Worked problems in antibody design against a BrnT family toxin

The target is a BrnT family toxin from Alphaproteobacteria, and the binder is an antibody Fv.

Target sequence: MAFGDRIFEDDDHLLIPSIREVDGEERFKVVGIVEEKLFTGVFVWRGDLPRFISVRRSNKGEERTYRTAG

Starting design, heavy chain (H:) then light chain (L:), each numbered sequentially as shown: VH: EVQLVQSGAEVKKPGASVKVSCKASGYNITSYFTYWVRQAPGQGLEWIGEIIYSLRKINFNEKFKSRATLTVDTSTSTAYLELSSLRSEDTAVYYCARLMFGTYWGQGTLVTVSS VL: DIQMTQSPSSLSASVGDRVTITCKASQNVYSNLAWFQQKPGKAPKGLIYSASSLQSGVPSRFSGSGSGTDFTLTISSLQPEDFATYYCQQGEYRPFTFGQGTKVEIK

Predicted complex (target, then binder):
Amino acid sequence: MAFGDRIFEDDDHLLIPSIREVDGEERFKVVGIVEEKLFTGVFVWRGDLPRFISVRRSNKGEERTYRTAG
Amino acid sequence: EVQLVQSGAEVKKPGASVKVSCKASGYNITSYFTYWVRQAPGQGLEWIGEIIYSLRKINFNEKFKSRATLTVDTSTSTAYLELSSLRSEDTAVYYCARLMFGTYWGQGTLVTVSS
Amino acid sequence: DIQMTQSPSSLSASVGDRVTITCKASQNVYSNLAWFQQKPGKAPKGLIYSASSLQSGVPSRFSGSGSGTDFTLTISSLQPEDFATYYCQQGEYRPFTFGQGTKVEIK
Repeated sequence: MAFGDRIFEDDDHLLIPSIREVDGEERFKVVGIVEEKLFTGVFVWRGDLPRFISVRRSNKGEERTYRTAG
Repeated sequence: EVQLVQSGAEVKKPGASVKVSCKASGYNITSYFTYWVRQAPGQGLEWIGEIIYSLRKINFNEKFKSRATLTVDTSTSTAYLELSSLRSEDTAVYYCARLMFGTYWGQGTLVTVSS
Repeated sequence: DIQMTQSPSSLSASVGDRVTITCKASQNVYSNLAWFQQKPGKAPKGLIYSASSLQSGVPSRFSGSGSGTDFTLTISSLQPEDFATYYCQQGEYRPFTFGQGTKVEIK
């Protein structure tokens, strides 16, 4: 299982709709806890599966959104 | 555990509509695609469409696009398929499923369309 | 639409046999292929996703392999409870499509 897929295993993960559309390719973020740390995965859909562009530690804005979305 | 529990069997006349429910438990229904698939008696499986509520995305098999509606009620964690203008060839068992990161299927809902 | 063709359509085997079922896609579906088991009157049960990933709770005698257009489901030692119909499904290109099924009968 790719590291980005593990973000979805957080029952409280947050999916963020794309605010950007470039060349018909929508991008999405998933924010969730993996190994006690908050990560953000940036991905596109390939059929029914996410294809991650990047996976990184969440920034302060993403952390605030995650903490308040619950 | 992840569970999908569907509404009971239905008998309909041609031209009517049917609405099948699919209650999800053990996960956040808004964060995953909910798939709808049907299986006519003695036949294979056919994909109808999918919805992922948190992203406001709905995709249909073109065959059903004009007659099918997919919704999610987040307060009850329930997905719905509504199929209108029913014909006898719509007689099938209808399944909901989650196919992301493994596959989880509802128990099926038999819809019988007969005059 | 991507056509999924399974081989064989049916087979008979004895308990303990190694069973191999193939699935061929009409176009490259990369590794976005799942395998399901279905018994009469029951909902499908997931076995393999992403071509080779074993679903939690599925016995290790089940395995999947392949990529692109040619895929294989293997049951290393057939058990009495494996008597069922098996389907492949591609999830790369909409509409998502299923193979016609392979019925496994135990002698």

Every structure and every outcome below is computed, not measured, and any of the predicted binding effects could be wrong.

Problem: Estimate whether H:Ile52Val, in CDR-H2 of the starting design, improves, impairs or maintains binding.

Solution: It likely impairs binding, by prediction, so the starting design remains the best design so far. H:Ile52 packs against target Trp45. H:Val52 loses that contact and only grazes target Leu15, while H:Phe33 newly packs against target Asp48. Valine is smaller than isoleucine, which probably leaves the tryptophan less well covered.

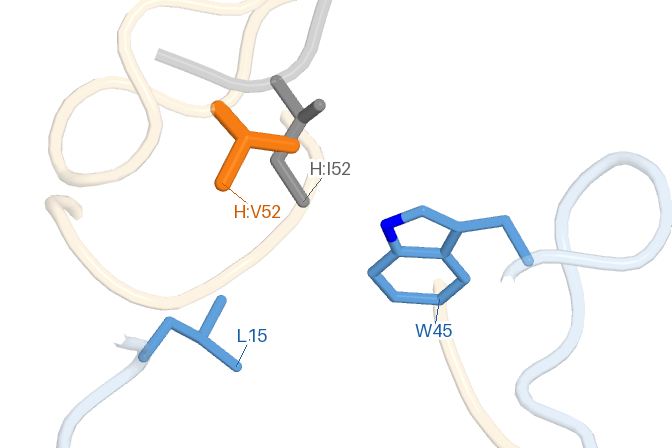
H:Ile52Val with target residues Leu15 and Trp45; the old side chain is gray, the new one orange and the target's residues blue. Each close-up shows one of several predicted models, with close polar atoms joined by dashes; the text counts only contacts that most of the models share.

Problem: Relative to the best design so far, is the H:Leu99Arg design, changed in CDR-H3, a tighter or a looser binder of the target?

Solution: Tighter, by prediction, and H:Arg99 is carried forward. H:Leu99 has only slight contact with target Asp48. H:Arg99 packs against that residue and forms a salt bridge with it. The likely reason is charge: a positive side chain suits an acidic partner better than a greasy one does. Nearby, H:Phe33 also packs on Asp48, and H:Ser31 now bonds to target His13 through its backbone.

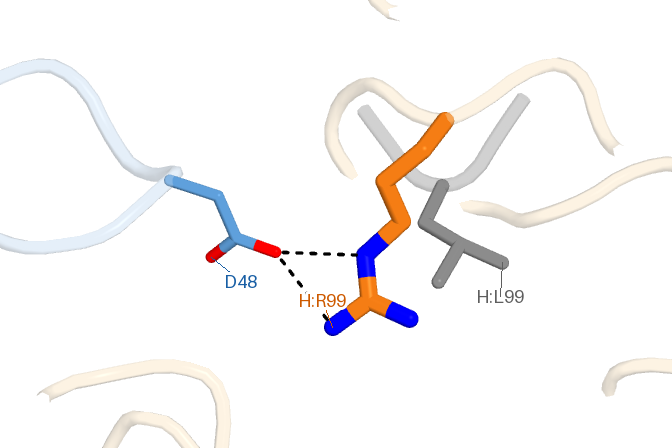
H:Leu99Arg with target residue Asp48, the old binder laid onto the new pose.

Problem: Do H:Lys57Tyr in CDR-H2 and L:Gly91Lys and L:Glu92Ser in CDR-L3, made together, render the binder less effective at binding the target?

Solution: Yes, much less effective, by prediction, and none of the three swaps is kept. Beforehand, H:Lys57 packs on target Phe28, L:Gly91 shares a backbone-to-backbone hydrogen bond with target Asp48, and L:Glu92 lightly touches target Arg46 and Gly47. The model does not settle on a placement for the new design, so its contacts are unknown. A long lysine may crowd the spot where glycine fits, but the three swaps cannot be separated.

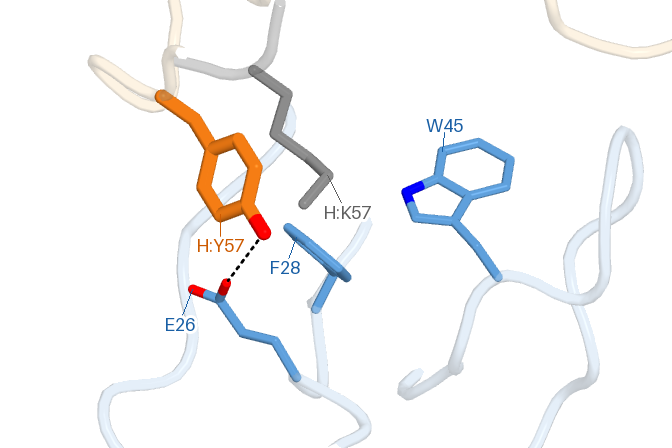
H:Lys57Tyr with target residues Glu26, Phe28 and Trp45.

Problem: If H:Met100Arg in CDR-H3 were made with L:Gly91Arg and L:Glu92Ser in CDR-L3, would the binder lose grip on the target?

Solution: Yes, its grip is predicted to loosen greatly, and the best design so far stands. H:Met100 packs on target Phe8 and Trp45, and L:Gly91 holds its backbone bond to target Asp48. The new design again has no reliable modelled placement. Putting a charge where methionine meets two aromatic rings is a plausible cost, though the light-chain swaps may matter as much.

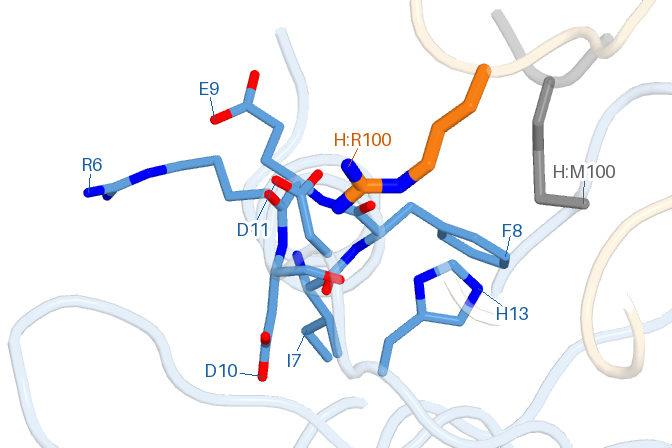
H:Met100Arg with target residues Arg6, Ile7, Phe8, Glu9, Asp10, Asp11 and His13, the variant laid onto the earlier design's pose.

Problem: Estimate whether H:Ile52Thr in CDR-H2 together with H:Phe101Trp in CDR-H3 improves, impairs or maintains binding.

Solution: The pair likely impairs binding, by prediction, and is dropped. H:Trp101 touches the same target residues as H:Phe101 did: Asp5, Phe8 and Pro50. H:Ile52 packs on target Leu15, which H:Thr52 scarcely reaches. Threonine's smaller, more polar side chain may suit that greasy neighbor less, but the larger tryptophan could also carry a cost that the contacts don't show.

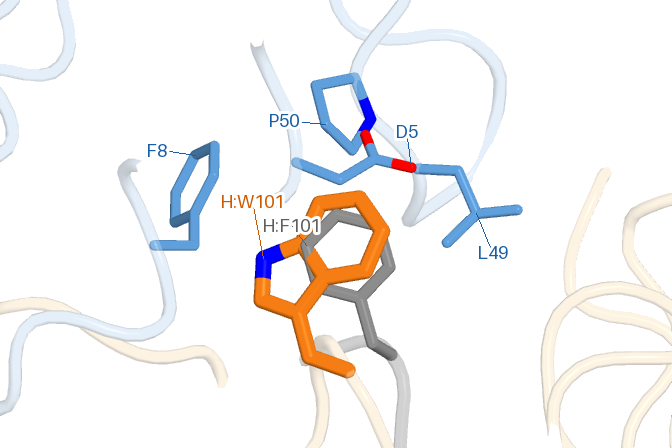
H:Phe101Trp with target residues Asp5, Phe8, Leu49 and Pro50.

Problem: Relative to the best design so far, is the design with H:Asn28Lys in CDR-H1 and L:Asn32Tyr in CDR-L1 a tighter or a looser binder?

Solution: Looser, by prediction, so both asparagines stay. H:Lys28 makes only faint contact with target Asp11 and Asp12. L:Asn32 hydrogen-bonds to target Asp48 and packs on Leu49; L:Tyr32 packs on target Arg46 and Gly47 instead. The backbone bond from L:Gly91 to Asp48 also disappears, as does the packing of L:Phe96 on Asp48. The bulkier tyrosine perhaps disturbs this part of the light chain.

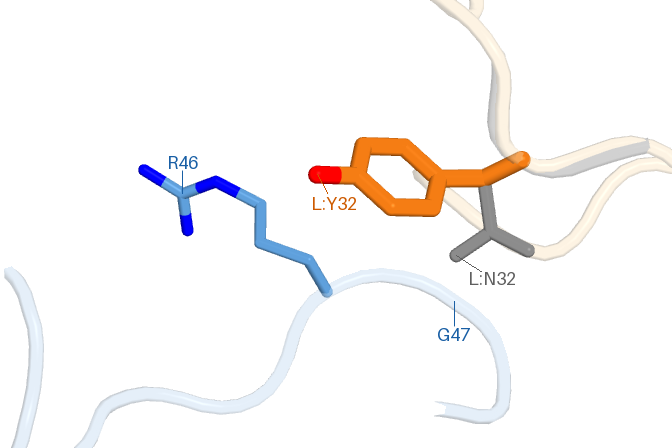
L:Asn32Tyr with target residues Arg46 and Gly47, the old binder laid onto the new pose.

Problem: Do H:Tyr32Asn and H:Tyr35His, both in CDR-H1, render the binder less effective at binding the target?

Solution: No; it is predicted to be about equally effective, and the best design so far is left unchanged. H:Tyr32 bonds to the backbone of target Phe8 and packs on His13; H:Asn32 keeps only a light touch on His13. H:His35 retains the hydrogen bond that H:Tyr35 makes to target Asp48 and adds packing there. The losses at one position may be offset by gains at the other and by a new bond from H:Ser31 to His13.

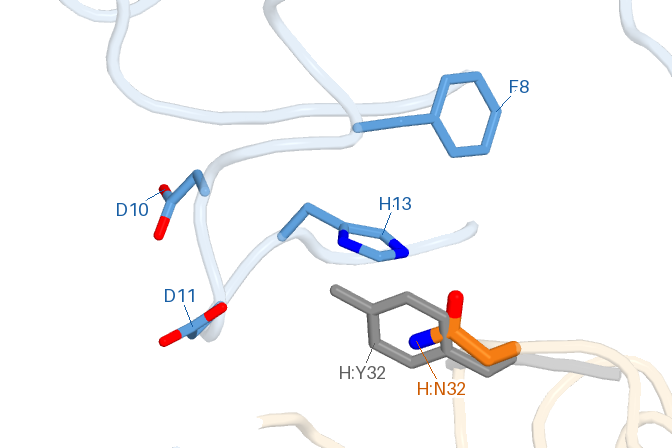
H:Tyr32Asn with target residues Phe8, Asp10, Asp11 and His13.

Problem: If H:Ser31Tyr in CDR-H1 and H:Leu55Tyr in CDR-H2 were made together, would the binder lose grip on the target?

Solution: Yes, its grip is predicted to loosen greatly, and neither swap is kept. H:Ser31 packs on target His13 and hydrogen-bonds to it. H:Leu55 packs on target Leu15, Pro17, Phe28 and Trp45. No dependable placement emerges for the new design. Two much larger side chains may simply not fit, though which one does the harm is unresolved.

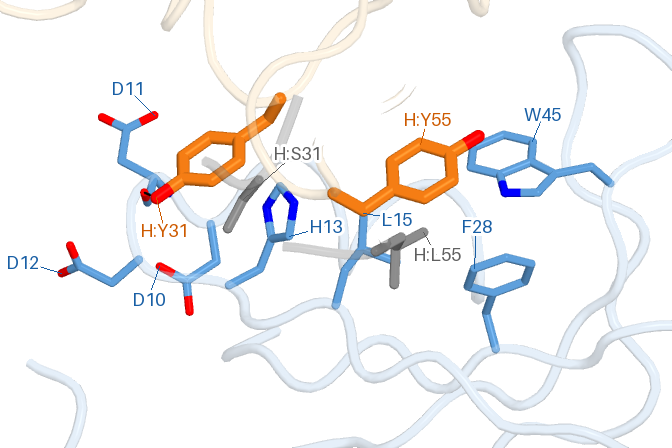
H:Leu55Tyr and H:Ser31Tyr with target residues Asp10, Asp11, Asp12, His13, Leu15, Phe28 and Trp45.

Problem: Estimate whether H:Tyr35Glu, in CDR-H1, improves, impairs or maintains binding.

Solution: It likely impairs binding, by prediction, and H:Tyr35 remains. The tyrosine hydrogen-bonds to target Asp48, whereas H:Glu35 holds no steady contact with the target. Like charges repel, so a glutamate is probably a poor neighbor for an aspartate. L:Glu92 gains a salt bridge with target Arg46, evidently not enough to compensate.

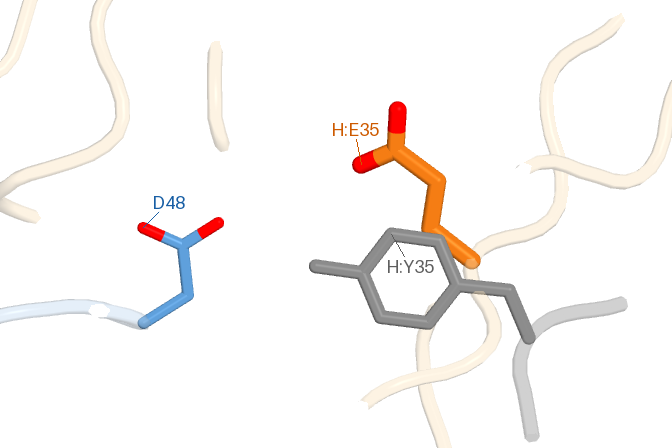
H:Tyr35Glu with target residue Asp48.

Problem: Relative to the best design so far, is the design with H:Tyr35Asn in CDR-H1 and L:Glu92Ser in CDR-L3 a tighter or a looser binder?

Solution: Much looser, by prediction, and both swaps are discarded. H:Tyr35 bonds to target Asp48, and L:Glu92 sits lightly against target Arg46 and Gly47. The new contacts cannot be read, because the modelled placement is unreliable. Asparagine is smaller and lacks the aromatic ring, a possible loss beside Asp48, while serine gives up a negative charge near an arginine. The two effects are not separated.

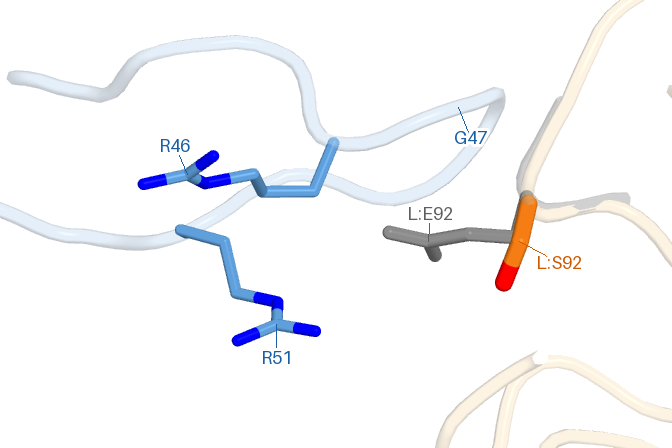
L:Glu92Ser with target residues Arg46, Gly47 and Arg51, the variant laid onto the earlier design's pose.

Problem: Do H:Ser31Asn and H:Phe33Arg, both in CDR-H1, render the binder less effective at binding the target?

Solution: No, far more effective, by prediction, and both swaps are carried forward. H:Asn31 keeps a backbone bond to target His13, packs on Leu14, and bonds through its side chain to the backbone of Leu15. H:Arg33 gives up the packing of H:Phe33 on target Trp45, but still packs on Asp48 and bonds to its backbone. L:Glu92 also gains a salt bridge with target Arg46. Added polar contacts, with a positive charge near Asp48, may explain the gain, which belongs to the pair.

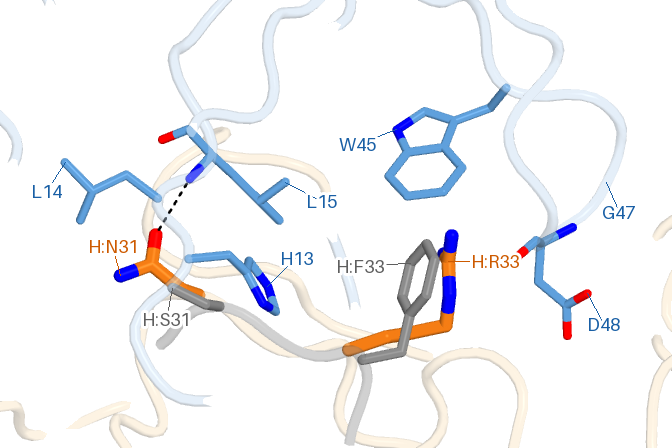
H:Ser31Asn and H:Phe33Arg with target residues His13, Leu14, Leu15, Trp45, Gly47 and Asp48.

Problem: If H:Ser54Thr and H:Leu55Ser, neighbors in CDR-H2, were made together, would the binder lose grip on the target?

Solution: Yes, its grip is predicted to loosen, so H:Ser54 and H:Leu55 stay. H:Thr54 packs on target Leu15 and Pro17, which H:Ser54 only grazes. H:Leu55, however, packs on target Leu15, Ile16, Pro17, Phe28 and Trp45, and H:Ser55 keeps only Phe28. A small polar serine probably cannot fill a greasy pocket as leucine does.

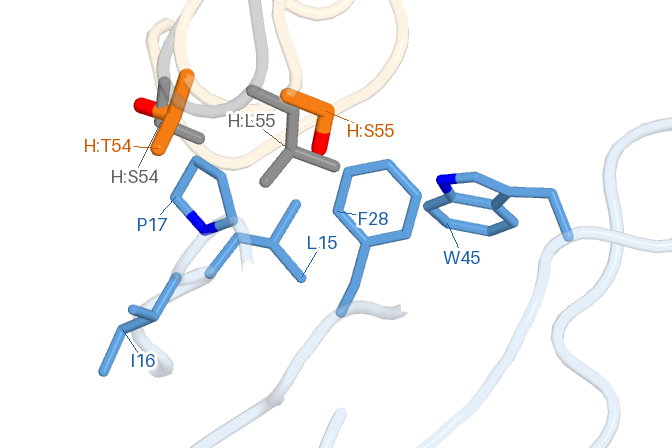
H:Leu55Ser and H:Ser54Thr with target residues Leu15, Ile16, Pro17, Phe28 and Trp45.

Problem: Estimate whether H:Tyr35Phe in CDR-H1, with H:Ser54Ala and H:Lys57Tyr in CDR-H2, improves, impairs or maintains binding.

Solution: The trio likely improves binding, by prediction, and all three swaps are carried forward. H:Phe35 trades a hydrogen bond to target Asp48 for packing on it. H:Ala54 keeps the same light touch on target Leu15 and Pro17. H:Tyr57 gives up the salt bridge that H:Lys57 makes with target Glu26, but packs on both Phe28 and Trp45. Aromatic contact there may outweigh the lost charge pair, though no swap can be credited alone.

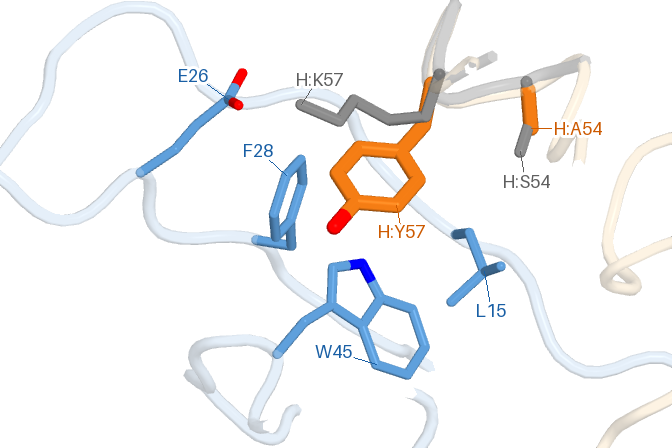
H:Lys57Tyr and H:Ser54Ala with target residues Leu15, Glu26, Phe28 and Trp45.

Problem: Relative to the best design so far, is the design with H:Phe35Gly in CDR-H1 and L:Phe96Leu in CDR-L3 a tighter or a looser binder?

Solution: Much looser, by prediction, and both phenylalanines stay. H:Phe35 packs on target Asp48, and L:Phe96 packs on Gly47 and Asp48. The model finds no trustworthy placement for the new design. Both swaps remove an aromatic ring, and glycine has no side chain to replace it, so lost packing is a reasonable guess. The share of each is unknown.

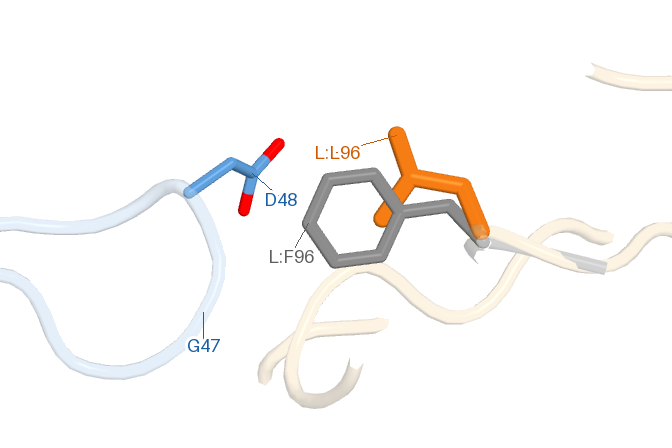
L:Phe96Leu with target residues Gly47 and Asp48, the variant laid onto the earlier design's pose.

Problem: Do H:Asn31Thr in CDR-H1, H:Arg99Gly in CDR-H3 and L:Ser53Ala in CDR-L2 render the binder less effective at binding the target?

Solution: Yes, far less effective, by prediction, and none is kept. H:Asn31 bonds to target His13 and Leu15 and packs on Leu14; H:Arg99 holds the salt bridge with Asp48; L:Ser53 has no steady contact to lose. The new placement is too uncertain to read. Glycine cannot form a salt bridge, a likely part of the damage, but the threonine may contribute too.

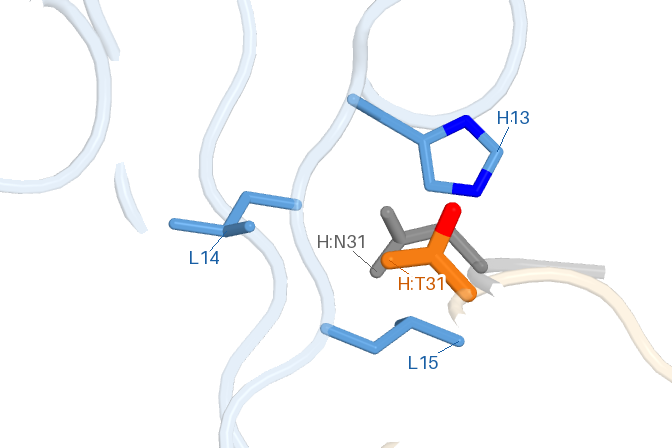
H:Asn31Thr with target residues His13, Leu14 and Leu15, the variant laid onto the earlier design's pose.

Problem: If H:Tyr57Leu in CDR-H2, L:Ser50Tyr in CDR-L2 and L:Gly91His in CDR-L3 were made together, would the binder lose grip on the target?

Solution: Yes, its grip is predicted to loosen, and the best design so far stands. This happens despite new contacts: L:Tyr50 packs on target Leu49, and L:His91 keeps its backbone bond to Asp48 while adding a side-chain bond and packing. H:Leu57, though, barely reaches target Phe28 and Trp45, where H:Tyr57 packs firmly. Losing that aromatic ring may matter, but the contacts do not settle the question.

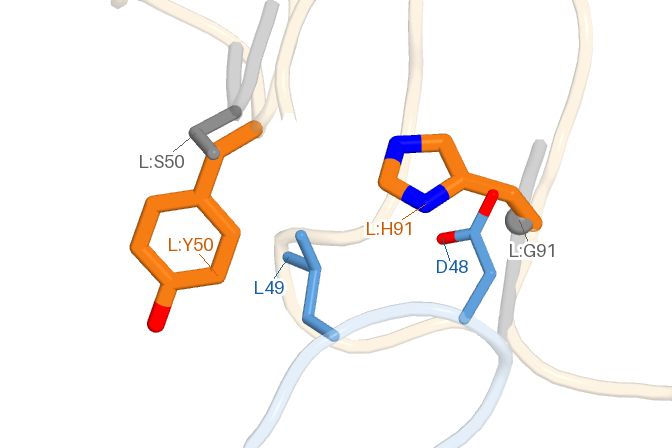
L:Gly91His and L:Ser50Tyr with target residues Asp48 and Leu49.

Problem: Estimate whether H:Arg33Ile in CDR-H1, H:Phe101Ile in CDR-H3 and L:Arg94Asp in CDR-L3 together improve, impair or maintain binding.

Solution: They likely impair it severely, by prediction, and all are dropped. H:Ile33 still packs on target Trp45 and Asp48 but loses the bond to the Asp48 backbone. H:Ile101 keeps Asp5 and Phe8 but not Leu49 and Pro50. L:Asp94 loses the bond L:Arg94 makes to the backbone of Gly47, and H:Tyr57 comes away from Phe28 and Trp45. Exchanging two positive charges for one negative beside Asp48 is a plausible cause, alongside the lost ring at H:101.

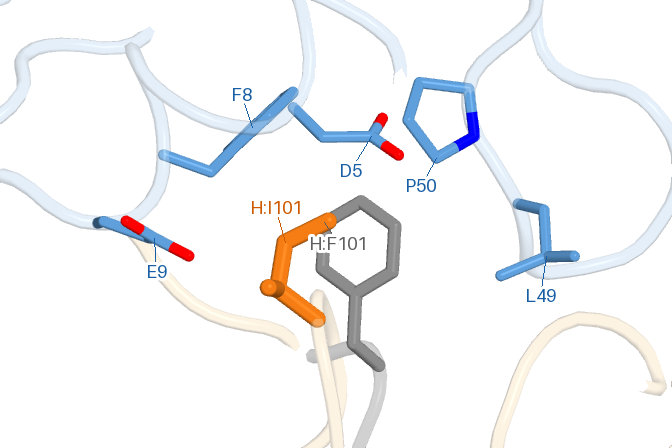
H:Phe101Ile with target residues Asp5, Phe8, Glu9, Leu49 and Pro50.

Problem: Relative to the best design so far, is the design with H:Arg33Phe in CDR-H1 and L:Arg94Lys in CDR-L3 a tighter or a looser binder?

Solution: Neither; predicted affinity roughly matches, and the best design so far is unchanged. H:Phe33 packs on target Trp45 and Asp48 as H:Arg33 does, without the bond to the Asp48 backbone. L:Lys94 loses the bond to the Gly47 backbone and has no steady contact. The retained packing may be enough to hold the level, though two opposing effects could also cancel.

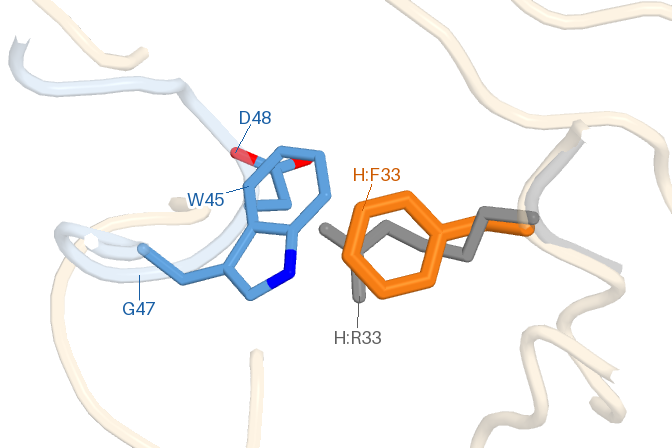
H:Arg33Phe with target residues Trp45, Gly47 and Asp48.

The overall best design therefore carries H:Ser31Asn, H:Phe33Arg, H:Tyr35Phe, H:Ser54Ala, H:Lys57Tyr and H:Leu99Arg, and is predicted to bind far better than the start.

Final design: VH: EVQLVQSGAEVKKPGASVKVSCKASGYNITNYRTFWVRQAPGQGLEWIGEIIYALRYINFNEKFKSRATLTVDTSTSTAYLELSSLRSEDTAVYYCARRMFGTYWGQGTLVTVSS VL: DIQMTQSPSSLSASVGDRVTITCKASQNVYSNLAWFQQKPGKAPKGLIYSASSLQSGVPSRFSGSGSGTDFTLTISSLQPEDFATYYCQQGEYRPFTFGQGTKVEIK

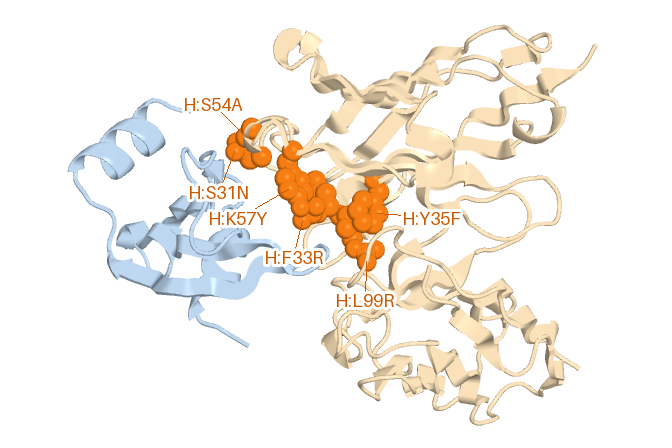
The whole final complex, target pale blue and binder pale orange, with the side chains that differ from the start as orange spheres.

What does this target want from a binder? The predictions favor serving two areas. The first is the greasy surface around target Leu15, Pro17, Phe28 and Trp45. Here H:52 favors isoleucine, since even valine alone does worse; H:55 appears to want leucine, and H:57 an aromatic tyrosine, though those two were tested only in combinations. Nearby, H:Phe101 covers target Asp5, Phe8, Leu49 and Pro50, and no replacement tried there helped.

The second is acidic Asp48. The clearest single lesson is arginine at H:99, which pairs with it. H:35 seems to favor a ring, and glutamate there is predicted to hurt by itself. H:33 tolerates arginine or phenylalanine, so its charge looks helpful rather than essential. On the light chain, the predictions favor keeping L:Asn32, L:Gly91 and L:Phe96, with the doubt that every swap there came with others. Asparagine at H:31 goes with the largest gain, shared with H:Arg33.

Avoid negative charge facing Asp48, small or polar side chains against the greasy surface, and bulk at H:31 or H:55 without testing each swap alone.